# Side-chain swaps in a nanobody against a TonB C-terminal domain-containing protein

The target was the TonB C-terminal domain-containing protein from Denitratisoma sp. DHT3.

Target sequence (possibly one domain of the protein): MAPLVPAPSEPMAIHHAPQPPVAATSVARQADAASAPIVTAARFDADYLRNPTPAYPPASRRFNEEGSVLLRVLVSAGGSPLRVEVRQGSGYRRLDEAAREAVARWRFVPARLGAEPVEAWVEVPVEFSLAS

Starting nanobody, numbered sequentially along the chain: EVQLQASGGGFVQPGGSLRLSCAASGATIIDSTIGWFRQAPGKEREFVSAIADGGAILHYYADSVKGRFTISRDNSKNTVYLQMNSLRAEDTATYYCAWSSDVTSVGNYDYWGQGTQVTVSS

This is the structural model for those sequences.
């Protein structure tokens, strides 16, 4: 039996949350490297994944709804989004659902514990702005 | 023809901050991707950050700058900014901005600005 890790494979930055995390999200994990295996976070932003941006809902454009949605995504060891939750909503359910539905169809680079892909959460901030 | 004007570079001590600007003309920063790259002498150009606006907006960062750099935009000025905090000597480079009509890619760009020099030294 082989350890099978046919993850989709390219790394993603932790592009998240309104505050790029203190470098601590990645650094905190790497600060623990001397006493634990290196952990790399799940990612969504590798160029080869070609994840489409969520579409702006037409009704939201019509009603001038704007805001940011912070999603958290449980990414499987294979790079699939197992759960997509709205961690902080935009104030408009339509925007929140548009972000959640689009990201549910994305592919991810899975997190790793050393060389092993593992299931982990990743945050995905999505902004809706009509400044066009 | 798209033109990109990068500015805001300078000399700064380690730990300091700078904000770079990339003003675009001939194309909008909406429905497009603006990326920042940097190149130190004798090294290959490397990706720093990008902002993609294809309806919703996504922000991208290289691992080496996460938590220290923030990309943002002002659509009324058709300008993208890179706020650079906690600067280190290894951030010394010429910084270039680039534009692409492809909002799904952060690696391929159609037009490039001239650079702006960032020097981090005490």
């Amino acid at each position: 039996m082989a350890p099978l890790v046919p993850a989709p494979s390219e790394p993603m930055a932790i592009h998240h949350a309104p505050q790029p995390p203190v470098a601590a999200t990645s650094v905190a994990r790497q600060a623990d490297a001397a006493s634990a295996p290196i952990v790399t976070a799940a990612r969504f932003d590798a160029d080869y994944l070609r994840n489409p941006t969520p579409a702006y809902p037409p009704a939201s454009r019509r009603f001038n709804e704007e805001g940011s949605v912070l999603l958290r995504v449980l990414v499987s060891a294979g790079g699939s989004p197992l759960r997509v939750e709205v961690r902080q909503g935009s104030g408009y359910r339509r925007l929140d659902e548009a972000a959640r539905e689009a990201v549910a169809r994305w592919r991810f680079v899975p997190a790793r514990l050393g060389a092993e892909p593992v299931e982990a959460w990743v945050e995905v901030p999505v902004e809706f702005s009509l400044a066009s | 023809e798209v033109q990109l004007q990068a500015s805001g570079g300078g000399f700064v001590q380690p730990g300091g901050s700078l904000r770079l600007s990339c003003a675009a003309s001939g194309a909008t920063i909406i429905d497009s991707t603006i990326g920042w790259f940097r190149q130190a002498p004798g090294k290959e150009r490397e990706f720093v950050s990008a902002i993609a606006d294809g309806g919703a907006i996504l922000h991208y960062y290289a691992d080496s700058v996460k938590g220290r750099f923030t990309i943002s935009r002002d659509n009324s000025k058709n300008t993208v900014y890179l706020q650079m905090n906690s600067l280190r000597a290894e951030d010394t480079a010429t910084y270039y901005c680039a534009w692409s009509s492809d909002v799904t890619s952060v690696g391929n760009y159609d037009y490039w600005g001239q650079g702006t020099q960032v020097t981090v030294s005490s």

All structures were modelled, so every effect on binding is a prediction, not a measurement.

1. G54K+H59S was predicted to diminish binding relative to the starting nanobody, which served as the first template. Both swaps lay in CDR2, where the backbone of G54 had hydrogen-bonded to target T53 and H59 had grazed target E127. The variant could not be placed reliably on the target, leaving its contacts unknown. Lysine may have restricted a loop that needed the flexibility of glycine, but the two swaps could not be judged separately. Neither was kept.

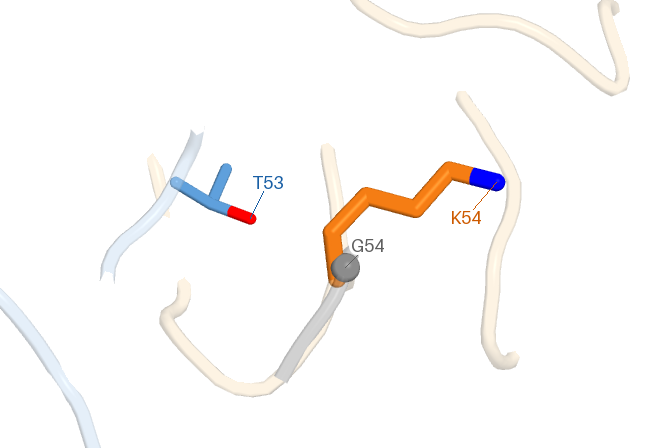
G54K beside target T53, with the variant laid onto the template's pose; the old side chain is gray, the new one orange and target residues blue. In every panel, a dashed line is a polar contact in that particular model; some don't hold up in repeat predictions, and the text doesn't count them.

2. I57M+G107R was predicted to boost binding greatly. In CDR2, M57 behaved like the isoleucine, packing against target E127 and sharing a backbone-to-backbone hydrogen bond with it. In CDR3, R107 kept the glycine's backbone hydrogen bond to target D47, while its side chain lay against D47 and formed a salt bridge with target D45. The pose shifted: binder V103 met target T53, binder V106 moved its packing from D47 to D45, and binder N108 gained a backbone hydrogen bond to D47. A positive charge beside two aspartates was the likeliest benefit, although it was not tested alone. This design became the template.

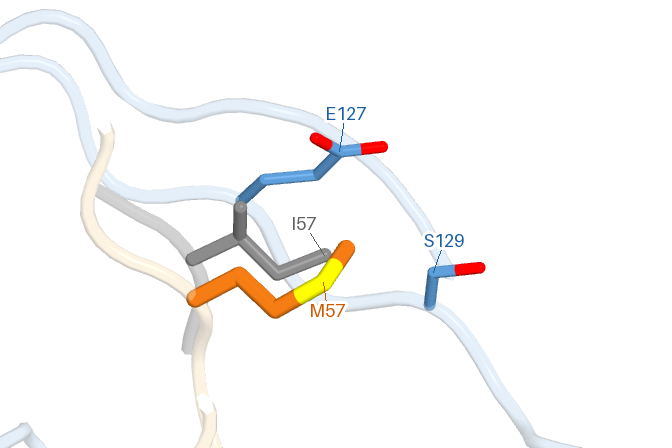
I57M with target E127 and S129.

3. For M57G+R107K, the prediction was a large loss of binding. In the template, M57 had rested against target E127, and R107 had engaged target D45 and D47. No dependable pose emerged for the variant. Glycine would remove the packing at position 57 and might loosen a backbone that paired with a target strand, whereas lysine would preserve the charge at 107 with a different reach. This design alone could not apportion the loss, and the template was unchanged.

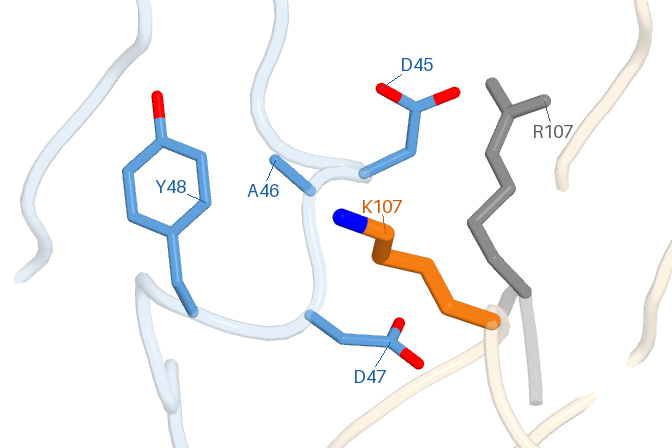
R107K laid onto the template's pose, with target D45, A46, D47 and Y48.

4. The single CDR3 swap N108K was predicted to be severely damaging. N108 had hydrogen-bonded to target D47 through both its backbone and its side chain, and the lysine variant gave no trustworthy pose for comparison. Although a positive residue might seem suited to an aspartate, the result suggested that the short amide supplied a hydrogen-bond geometry that the longer lysine could not reproduce. N108 was retained.

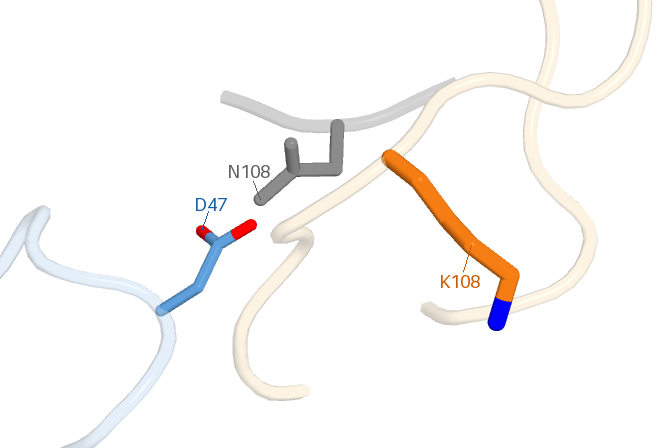
N108K near target D47, with the variant superimposed on the template's pose.

5. A56I+R107K was predicted to diminish binding sharply. A56 in CDR2 had made a backbone-to-backbone hydrogen bond with target P54 and nestled against P54 and F128, while binder R107 had formed the salt bridge to target D45. The variant's placement was too uncertain to assign contacts. A branched isoleucine may have been too bulky for the space occupied by a methyl group, though a cost from the lysine could not be excluded. Both swaps were dropped.

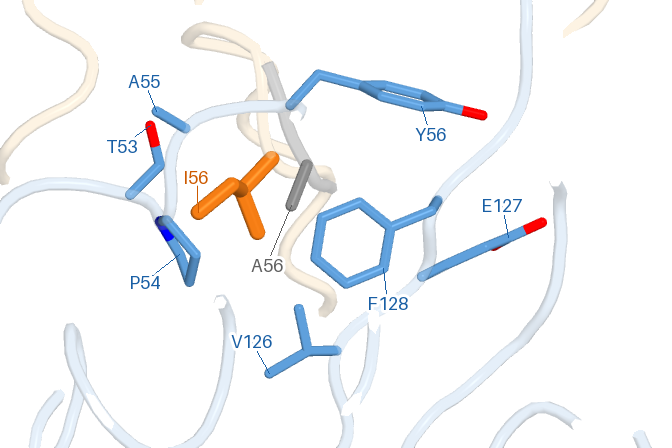
A56I laid onto the template's pose, among target residues T53 to Y56 and V126 to F128.

6. S105A, in CDR3, was predicted to be advantageous. The serine had hydrogen-bonded to target D47, which the alanine only brushed. Nearby, binder R107 gained a hydrogen bond to the backbone of target D45 and stopped packing on D47, and binder V103 lost its packing on target T53. Because D47 had other partners in the loop, the hydroxyl may have been dispensable, and its removal may have let R107 settle more favorably. The design was carried forward as the template.

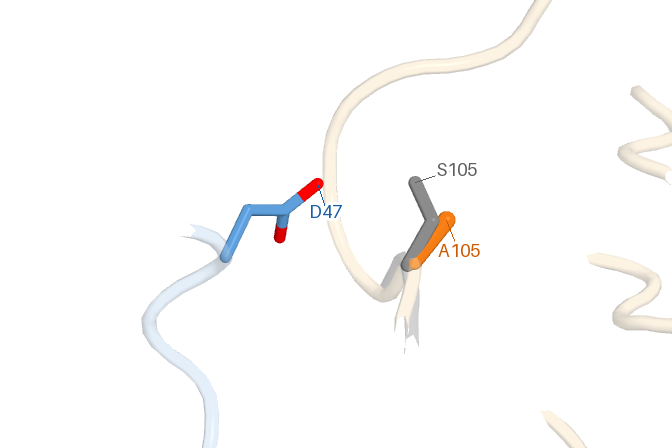
S105A beside target D47.

7. A steep fall in binding was predicted for L58Y. This CDR2 leucine had packed among target T53, P54, W106 and V126, a largely nonpolar cluster. No reliable arrangement was found with tyrosine in its place. The rigid ring and polar hydroxyl probably fitted poorly into a site that accommodated a smaller aliphatic side chain. The template kept L58.

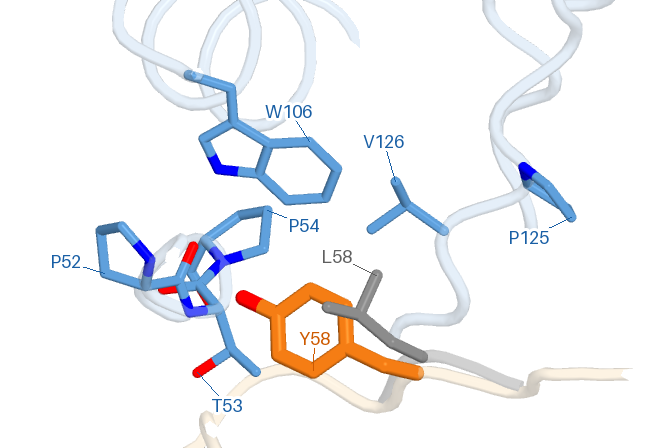
L58Y superimposed on the template's pose, with target P52, T53, P54, W106, P125 and V126.

8. M57I+R107K was predicted to boost binding and became the new template. The restored I57 kept the backbone pairing and packing with target E127. Like the arginine, K107 formed a salt bridge with target D45 and a backbone hydrogen bond to target D47, and it lay near the like charge of target R43. It packed against D45 instead of hydrogen-bonding to that residue's backbone, and binder G54 lost its hydrogen bond to target T53. These small changes did not clearly explain the gain. Lysine was evidently acceptable alongside I57, however, which pointed toward M57G and A56I as the main liabilities in designs 3 and 5, without proving it.

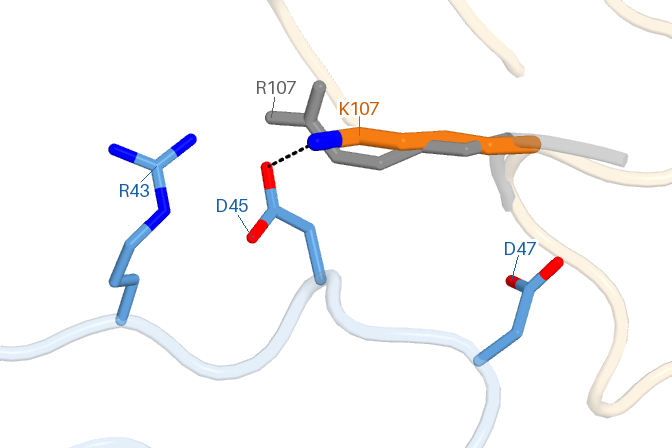
R107K with target R43, D45 and D47.

9. L58I+A105S was predicted to be strongly damaging. I58 touched the same target residues as the leucine (T53, P54, W106 and V126), and S105 recovered its hydrogen bond to target D47. The pose shifted, restoring the bond from binder G54 to target T53 but removing the packing of binder N108 on D47. The contacts offered little reason for so large a loss. Serine had already compared unfavorably with alanine in design 6, and the different branching of isoleucine may have added a cost. Neither swap was adopted.

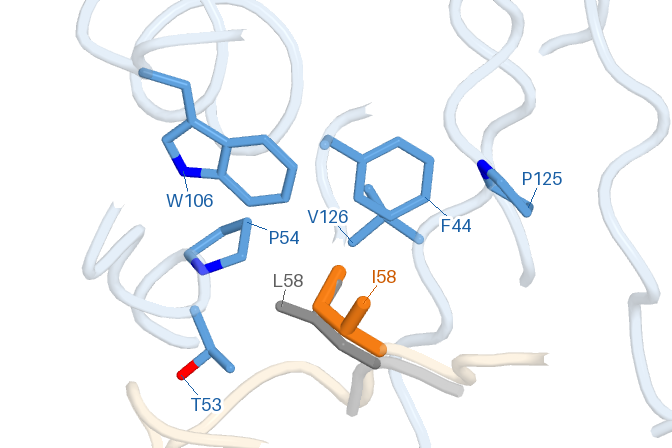
L58I among target F44, T53, P54, W106, P125 and V126.

10. With I57V+L58T, predicted binding diminished greatly. The nanobody took a different pose, in which these CDR2 residues left target E127 and the cluster around target W106. V57 only skimmed target W121, while T58 packed against target A120 and hydrogen-bonded to the W121 backbone. Shortening both side chains, and making one polar, probably left too little nonpolar surface to anchor the loop at its original site. The template stood.

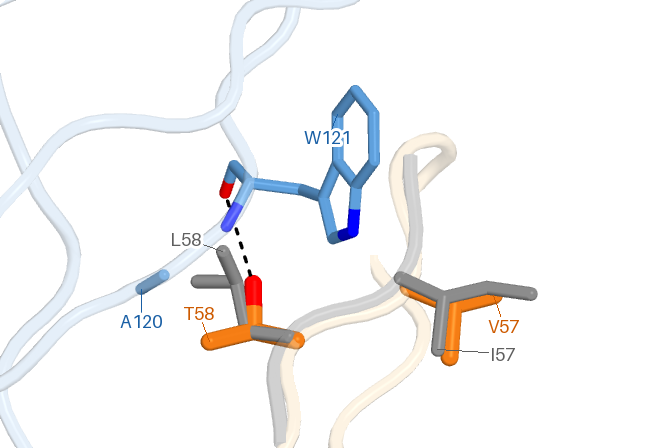
I57V+L58T with target A120 and W121, the previous binder being laid onto the new pose.

11. T104S was predicted to diminish binding. Both threonine and serine at this CDR3 position packed against target R50, but in the variant binder N108 lost its side-chain hydrogen bond and its packing with target D47. The threonine methyl group may therefore have helped shape the loop, so that its removal was felt several residues away. T104 stayed in the template.

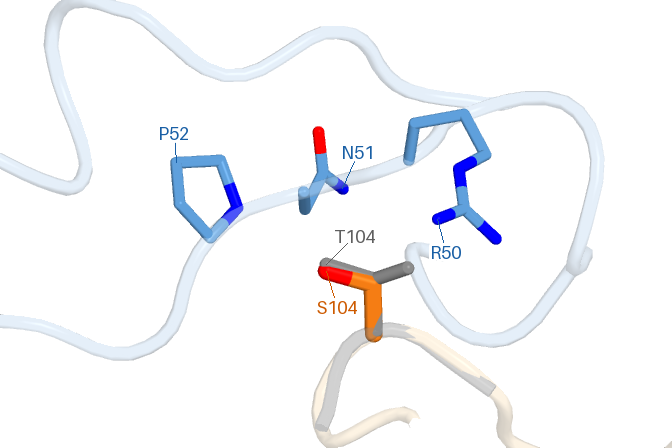
T104S alongside target R50, N51 and P52.

12. K107L was predicted to be highly damaging. Leucine preserved the backbone hydrogen bond to target D47 but lost both the salt bridge and the packing with target D45. Removing the positive charge near target R43 did not compensate. As a single swap, this gave the clearest evidence that position 107 benefited from a basic side chain able to reach D45, consistent with the gain in design 2. The lysine was retained.

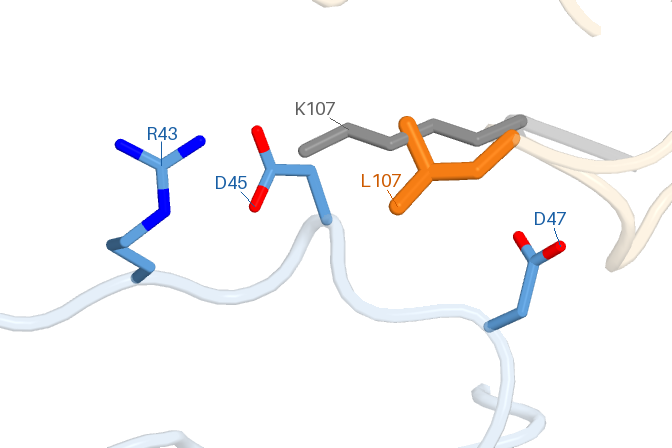
K107L with target R43, D45 and D47.

13. A large drop in binding was predicted for A56D. The alanine had sat against target P54 and F128, pairing its backbone with that of P54. The variant adopted another pose, with D56 packing on target L74, forming a salt bridge with target R83 and making a backbone hydrogen bond to target W121. Burying a carboxylate between proline and phenylalanine would probably have been costly, and the alternative site did not make up for the one lost. A56 remained.

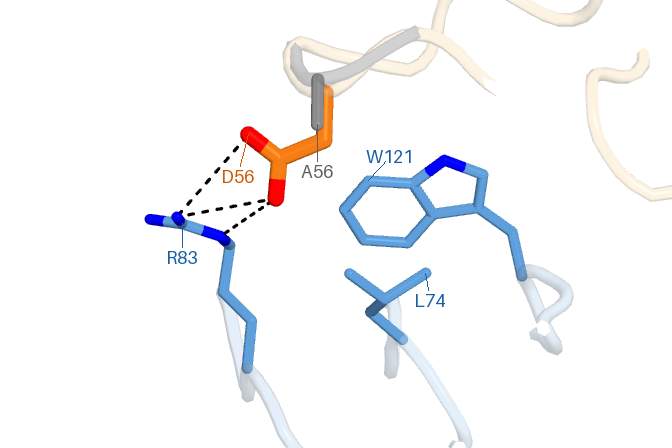
A56D with target L74, R83 and W121, showing the previous binder superimposed on the new pose.

14. G54L+G55N was predicted to diminish binding severely. The two CDR2 glycines had made only glancing contacts, both with target T53 and P54, and G55 also with target Y56 and R61. The variant could not be positioned with confidence. The glycines may have mattered because they let the loop turn tightly near the target, although their separate roles were unresolved. Both were kept.

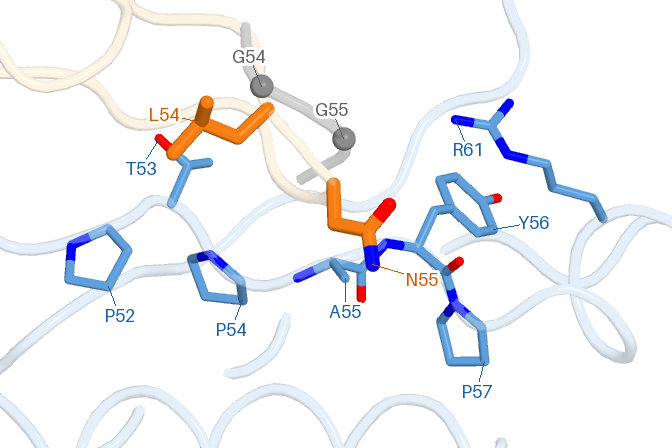
G54L+G55N laid onto the template's pose, with target residues P52 to P57 and R61.

15. G54K+V106R was predicted to be very damaging. K54 packed on target T53 and made a backbone hydrogen bond to it. In CDR3, R106 kept the valine's contacts with target D45 and D47 and added a salt bridge to D45, but lay near the positive target R43. Binder I30, V103 and T104 gained contacts with target A131, T53 and D47, respectively. Against this, binder K107 lost its salt bridge to D45, and target R50 lost both its salt bridge with binder D102 and its packing with T104. R106 may have competed with K107, although G54K, also present in design 1, could have contributed. The template was not replaced.

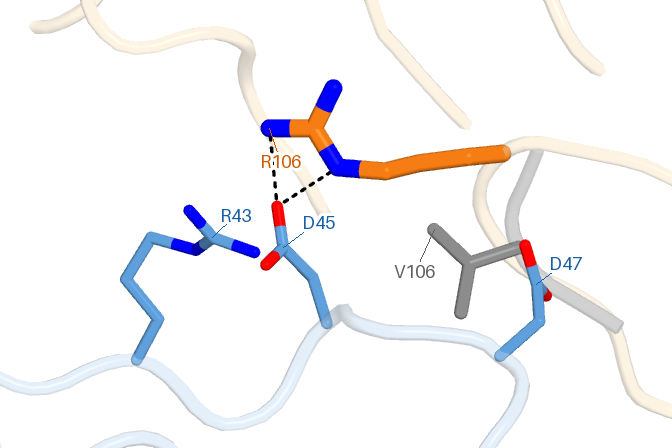
V106R with target R43, D45 and D47.

Design 8 was the best overall. It differed from the starting nanobody by S105A+G107K, had a confidently modelled interface and was predicted to bind far better.

Final sequence: EVQLQASGGGFVQPGGSLRLSCAASGATIIDSTIGWFRQAPGKEREFVSAIADGGAILHYYADSVKGRFTISRDNSKNTVYLQMNSLRAEDTATYYCAWSSDVTAVKNYDYWGQGTQVTVSS

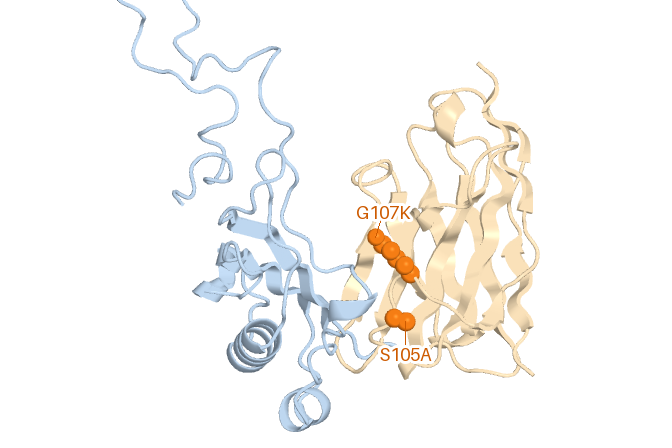
The whole final complex, with the target pale blue, the binder pale orange and the side chains that differ from the start (S105A+G107K) as orange spheres.

Taken together, the predictions favored a binder that met the target's nonpolar patch with a closely fitting CDR2. This meant a small, uncharged A56 against target P54 and F128, isoleucine or methionine at 57 along target E127, and leucine at 58 in the cluster around target W106 and V126. Backbone hydrogen bonds from positions 56 and 57 held this segment to the target, and binder H59 added a hydrogen bond to E127.

At the target's acidic D45 and D47, the predictions favored a CDR3 with a basic side chain at 107, asparagine at 108, alanine over serine at 105 and threonine over serine at 104, with the backbone of residues 106 to 108 bonding to D47. Salt bridges from binder D102 to target R50 and from binder D63 to target R43 flanked these contacts, and framework Y60 packed on target F44 and D45, though none of these three binder positions was varied.

The predictions argued against bulk or charge at binder position 56, tyrosine at 58, leucine at 107 and lysine at 108. Designs that replaced G54 or G55, shortened residue 57, put isoleucine or threonine at 58 or added arginine at 106 also fared poorly, although that evidence, like the evidence on bulk at 56, came only from paired swaps.